Target, a TIR domain-containing protein from Actinomycetes: EPYNSGWKDKVRTRIRRSDGVIVLVSKNSLTSDGQQWEVQCAREEDKPIQGIWAYRDDRTTLPGVSTVAWNDANIAGFIDSL

Starting antibody Fv: VH: QVQLQESGPGLVKPSETLSLTCTVSGGSIKIINLAWGWIRQPPGKGLEWIGSISYNGITYYNPSLKSRVTISVDTSKNQFSLKMNSMTAADTAVYYCARAWGGGNDDSDYFLQNDFDYWGQGTLVTVSS VL: QSALTQPPSVSGAPGQRVAISCTGSSANIGAGNWVHWYQQLPRTAPKLLIYGNNIRPSGVPDRFSGSQSGTSASLVITGLQPEDEADYFCQSGDNSLKAIVFGTGTKVTVL

The site spanned the target's helical Gln40, Arg43 and Phe78, strand residue Ile49, and loops around Asp46 and Thr61 to Ala69. Numbering is sequential along each chain; binder residues are marked heavy or light, and unmarked residues are the target's. All structures and binding effects were computed, not measured.

The first variant combined heavy p.Ile58Asn, p.Asp106Thr and p.Asp117Ser. Heavy Ile58 had no steady contact, heavy Asp106 grazed Thr67 and Val68, and heavy Asp117 formed a salt bridge with Arg43. I'd call the set neutral for predicted binding, so it was not kept. Heavy Thr106 brushed Ser66, and heavy Ser117 gave up the bridge, perhaps affordably because heavy Asp115 also paired with Arg43.

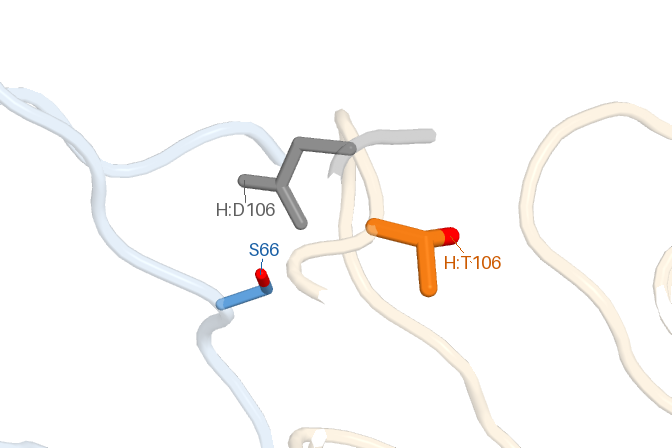
Heavy p.Asp106Thr near Ser66, with old side chains gray, new ones orange and target residues blue, as in all close-ups. Only one of the repeated predictions is pictured each time, with dashes for its possible hydrogen bonds; the discussion ignores those that don't recur across predictions.

Next came heavy p.Trp101Tyr, heavy p.Tyr118Glu and light p.Gly52Ser. The original residues respectively packed against Arg43 and Ile49, grazed Asp46, and grazed Pro63. What followed for predicted binding was severe impairment. No reliable pose emerged. A glutamate near Asp46 might have been repelled, but no edit was isolated.

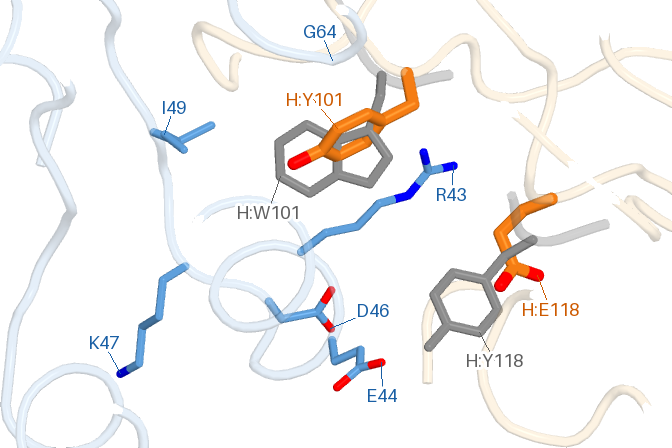
Heavy p.Trp101Tyr and p.Tyr118Glu around Arg43, Asp46 and Ile49.

Heavy p.Ile32Val shortened a residue lying against Phe78 and Ser81, while heavy p.Trp101Ile removed the ring beside Arg43 and Ile49. When both entered the best design so far, still the starting one, predicted binding held steady, and neither was retained. Valine kept Phe78 and isoleucine kept Arg43, suggesting that smaller hydrophobic groups sufficed.

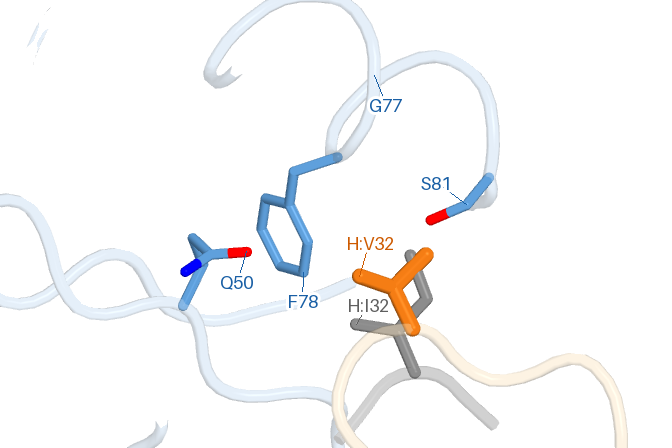
Heavy p.Ile32Val beside Phe78 and Ser81.

Heavy p.Asn105Trp enlarged a residue skimming Gln50, Ser66 and Val68, and heavy p.Asp115Lys reversed a charge paired with Arg43. Where these were made, predicted affinity fell sharply. The variant could not be placed confidently. Lysine probably repelled Arg43, though tryptophan may also have crowded the interface.

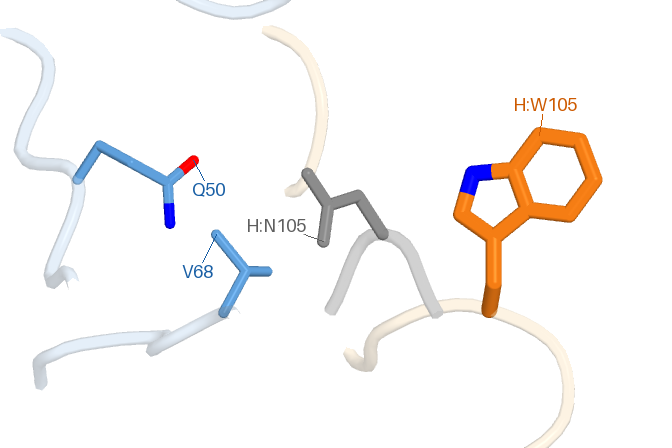
Heavy p.Asn105Trp near Gln50 and Val68, laid onto the earlier pose.

Heavy p.Asp106Tyr came with light p.Ile55Leu and p.Ser58Ala. The old residues respectively grazed Thr67 and Val68, rested on Pro63, and brushed Gln40 and Glu44. I'd call these neutral in the prediction, and the starting design stayed. Tyrosine found no steady partner, leucine preserved the nonpolar Pro63 contact, and alanine met Glu44.

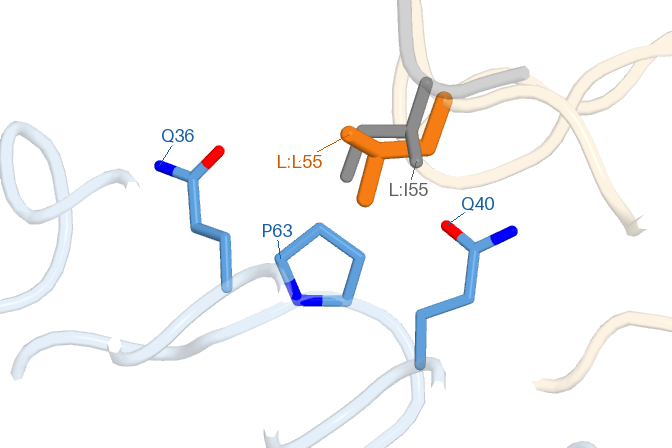
Light p.Ile55Leu near Gln40 and Pro63.

The binder was then changed by heavy p.Ile32Leu, p.Arg99Ser and p.Tyr110Ile. This affected the packing on Phe78 and Ser81, a salt bridge to Asp46, and slight contacts with Thr61 and Ser66, respectively. Predicted binding was badly impaired, with no dependable pose. Leaving Asp46 without its positive partner was one plausible cause.

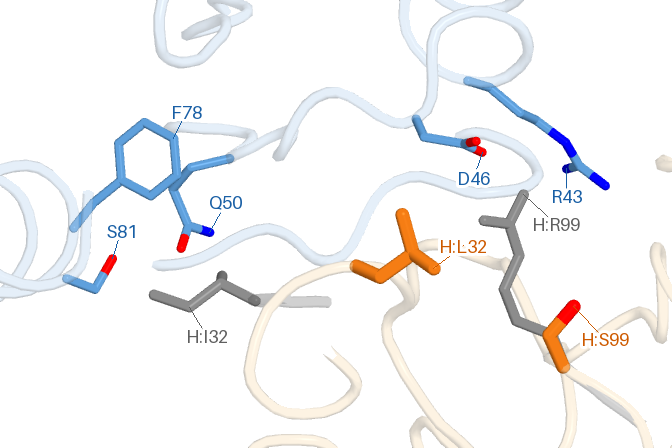
Heavy p.Ile32Leu and p.Arg99Ser near Phe78 and Asp46, laid onto the earlier pose.

Heavy p.Ile32Leu, at the Phe78 contact, returned with heavy p.Arg99Leu, at the Asp46 bridge, and light p.Tyr51Ala, which removed a ring packed against Arg43 and Pro63. When these were introduced, predicted binding declined steeply. The pose was unresolved. Lost charge pairing and lost aromatic surface could both have contributed.

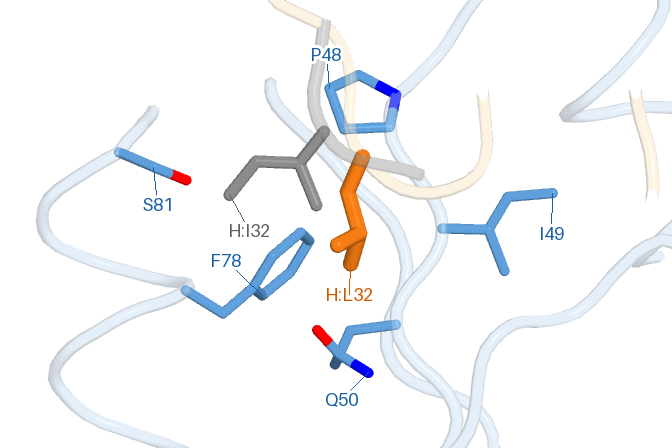
Heavy p.Ile32Leu near Phe78 and Ser81, laid onto the earlier pose.

Light p.Gly52Asn and p.Arg56Tyr replaced a glycine grazing Pro63 and an arginine whose backbone hydrogen-bonded to Gln40. With this pair, modelled affinity dropped far, and no trustworthy pose remained. Tyrosine retains the same backbone groups, so the old contacts offered no clear explanation.

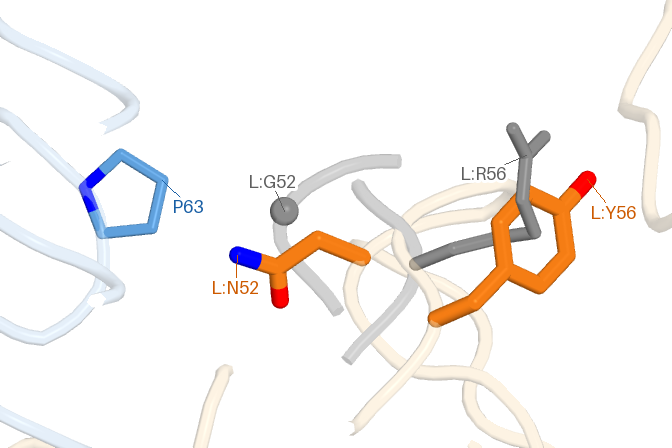
Light p.Arg56Tyr and p.Gly52Asn with Pro63.

Light p.Tyr51Glu and p.Arg56Gly altered the ring against Arg43 and Pro63 and the residue bonded to Gln40. I'd call the pair a loser for predicted binding. Its placement was uncertain. Glutamate may have been a poor substitute for flat packing surface, even near arginine, and glycine may have loosened the backbone.

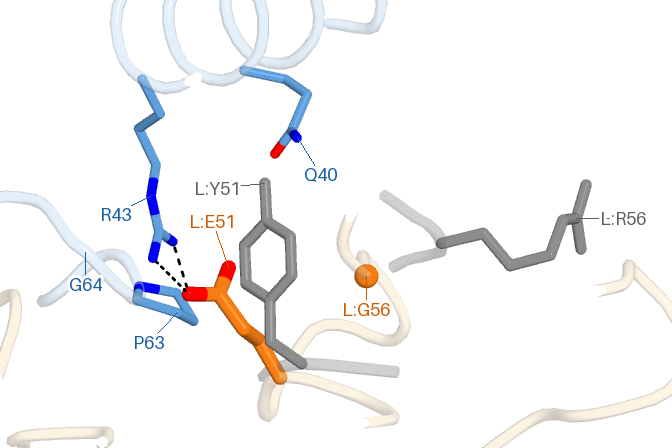
Light p.Tyr51Glu and p.Arg56Gly around Gln40, Arg43 and Pro63.

Heavy p.Ile31Val, heavy p.Arg99Leu and light p.Ser58Gly changed residues that respectively packed against Pro48, bridged to Asp46, and skimmed Gln40 and Glu44. What followed was a large predicted impairment, without a credible pose. Every variant lacking heavy Arg99 had now fared badly, implicating its bridge, although always alongside other edits.

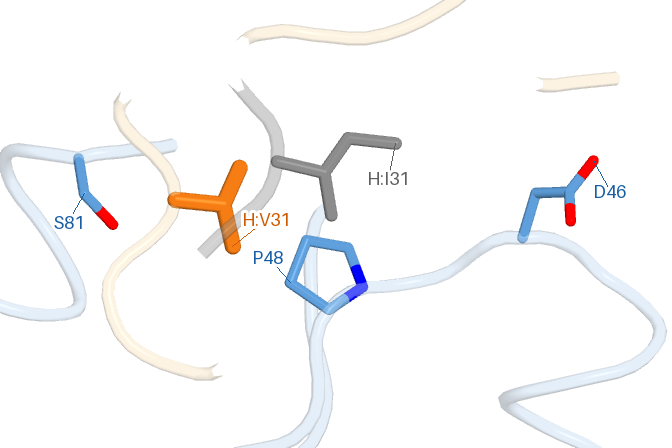
Heavy p.Ile31Val near Pro48.

Heavy p.Asn105Gly and p.Asp106Glu changed residues with only glancing contacts around Val68, while light p.Trp34Tyr replaced a ring on Leu62 and Pro63. When these were introduced, predicted binding improved, and this became the best design so far. Heavy Glu106 packed against Trp53 and Val68 and hydrogen-bonded to the backbones of Thr67 and Ala69. Light Tyr34 kept the packing and added hydrogen bonds to Thr61. Heavy Gly102 and Gly104 gained backbone bonds along Gly64 and Val65. Glycine's flexibility may have let the heavy CDR3 loop settle there, but the credit could not be divided.

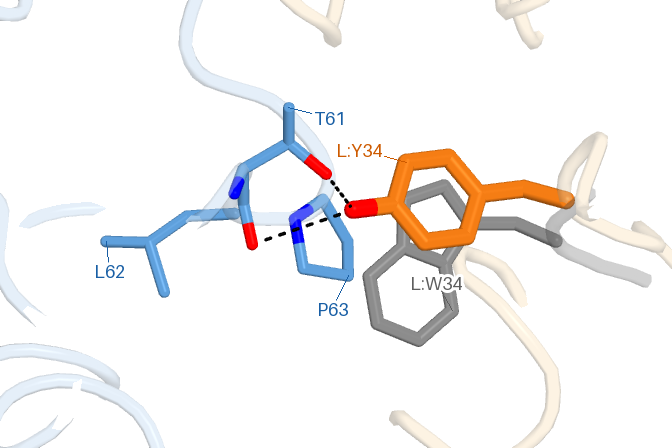
Light p.Trp34Tyr beside Thr61, Leu62 and Pro63.

That design received heavy p.Asn33Ala, heavy p.Gly105Asp and light p.Ile55Gly. Heavy Asn33 had hydrogen-bonded to Ile49 and Gln50 and touched Ser66; heavy Gly105 grazed Trp53, Thr61 and Thr67; light Ile55 covered Gln40 and Pro63. Predicted affinity slid a long way, and no convincing pose was found. Trimming two contacting side chains probably removed useful surface.

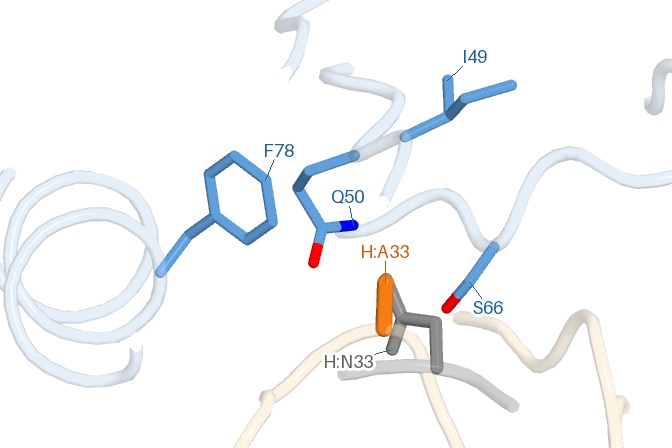
Heavy p.Asn33Ala among Ile49, Gln50, Ser66 and Phe78.

Heavy p.Gly105Asp, near Trp53 and Thr67, was next paired with light p.Tyr51Leu, at the Arg43 and Pro63 contact. I'd call this a loser for predicted binding. Aspartate made only glancing contacts, leucine scarcely reached Arg43 or Pro63, and heavy Glu106 lost its Ala69 bond. Weaker packing or a disturbed loop could explain the decline.

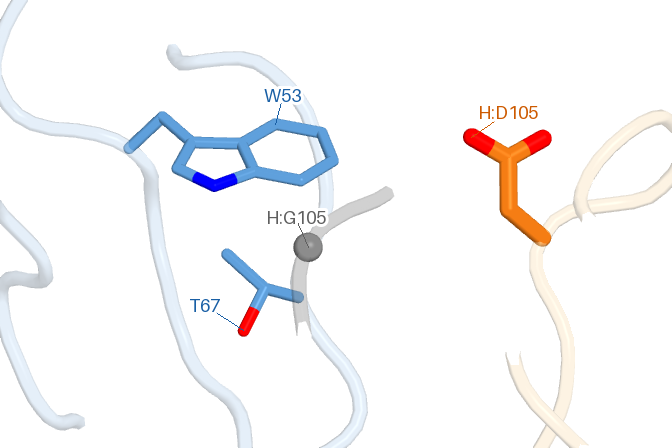
Heavy p.Gly105Asp near Trp53 and Thr67, with the old binder laid onto the new pose.

The binder was changed by heavy p.Gly26Ser, light p.Tyr34Phe and light p.Gly52Phe. The glycines had brushed Asp46 and Pro63, respectively; the tyrosine had bonded to Thr61 and covered Leu62 and Pro63. Severe predicted impairment followed. Light Phe34 kept only Pro63, light Phe52 pressed against Pro63 and Gly64, and heavy Asn33 and Gly102 each lost a hydrogen bond. The added ring may have displaced the binder, and the missing hydroxyl may also have mattered.

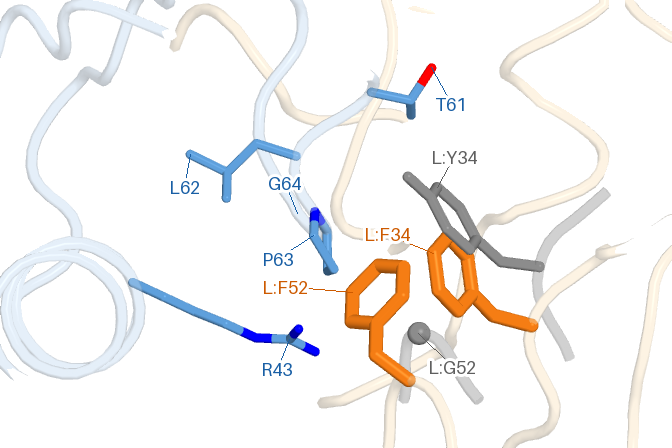
Light p.Tyr34Phe and p.Gly52Phe along Thr61 to Gly64.

Heavy p.Asn33Thr replaced the hydrogen-bond partner of Ile49 and Gln50, and heavy p.Gly103His added a ring where glycine skimmed Leu62 and Gly64 to Ser66. When both were introduced, predicted binding improved, and they were carried forward. Threonine packed against Gln50, Ser66 and Phe78, while histidine lay against Gly64 and bonded to its backbone. Heavy Ile31 gained Leu82 and heavy Ile32 gained Gly77. Broader packing apparently outweighed lost hydrogen bonds, including those along Gly64 and Val65 from heavy Gly102 and Gly104.

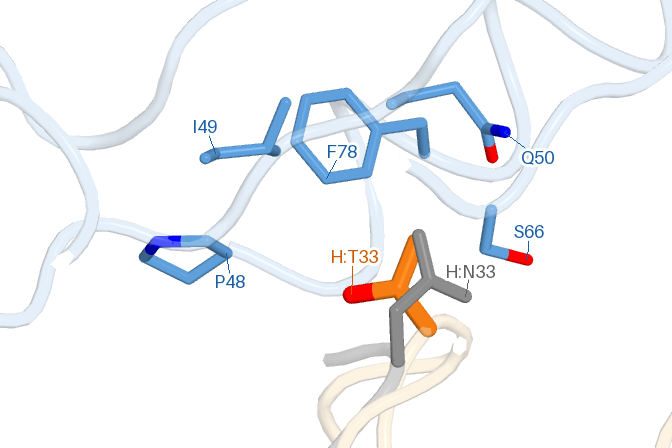
Heavy p.Asn33Thr among Gln50, Ser66 and Phe78.

Light p.Tyr34Leu and p.Gly52Glu changed a ring now packing only against Pro63 and a glycine grazing it. Where these were made, predicted affinity fell steeply. Both new residues touched Pro63, and glutamate bonded to the Gly64 backbone, but heavy His103 lost its hold on Gly64. The larger side chain may have competed for that space.

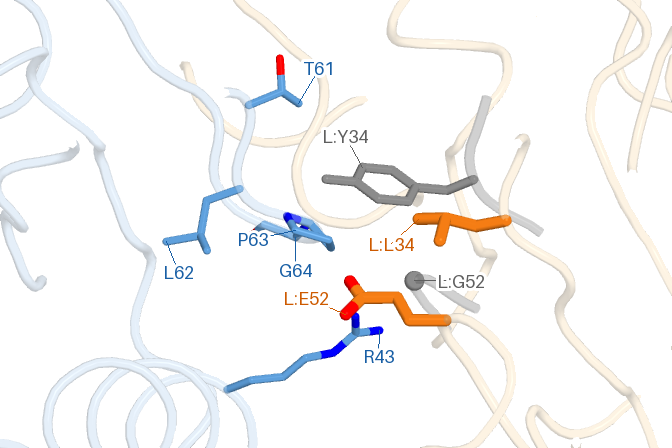
Light p.Tyr34Leu and p.Gly52Glu near Pro63 and Gly64.

The overall best carried heavy p.Asn33Thr, p.Gly103His, p.Asn105Gly and p.Asp106Glu with light p.Trp34Tyr. Its predicted binding far exceeded that of the starting design, with a moderately confident interface.

Final sequence: VH: QVQLQESGPGLVKPSETLSLTCTVSGGSIKIITLAWGWIRQPPGKGLEWIGSISYNGITYYNPSLKSRVTISVDTSKNQFSLKMNSMTAADTAVYYCARAWGHGGEDSDYFLQNDFDYWGQGTLVTVSS VL: QSALTQPPSVSGAPGQRVAISCTGSSANIGAGNYVHWYQQLPRTAPKLLIYGNNIRPSGVPDRFSGSQSGTSASLVITGLQPEDEADYFCQSGDNSLKAIVFGTGTKVTVL

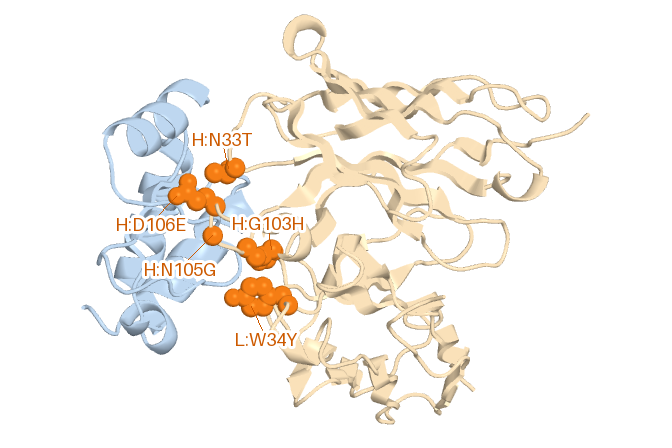
The final complex, with the target pale blue, the binder pale orange and changed side chains as orange spheres.

For this target, the predictions favored complementary charges: heavy Arg99 opposite Asp46, and heavy Asp115 opposite Arg43, with heavy Asp117 more dispensable. They favored hydrophobic side chains at heavy 31, 32 and 101 against Pro48, Phe78 and Ile49, and at light 55 against Pro63, plus tyrosines at light 34 and 51. Heavy Thr33 added packing, while heavy His103, Gly104 and Glu106, around a flexible Gly105, engaged the target backbone at Gly64 and Thr67. They disfavored removing heavy Arg99, reversing the charge at heavy 115, replacing light Tyr51 or Arg56, and putting a side chain at light 52 or a large or acidic one at heavy 105. Because edits always came in groups, each of these preferences remained an inference.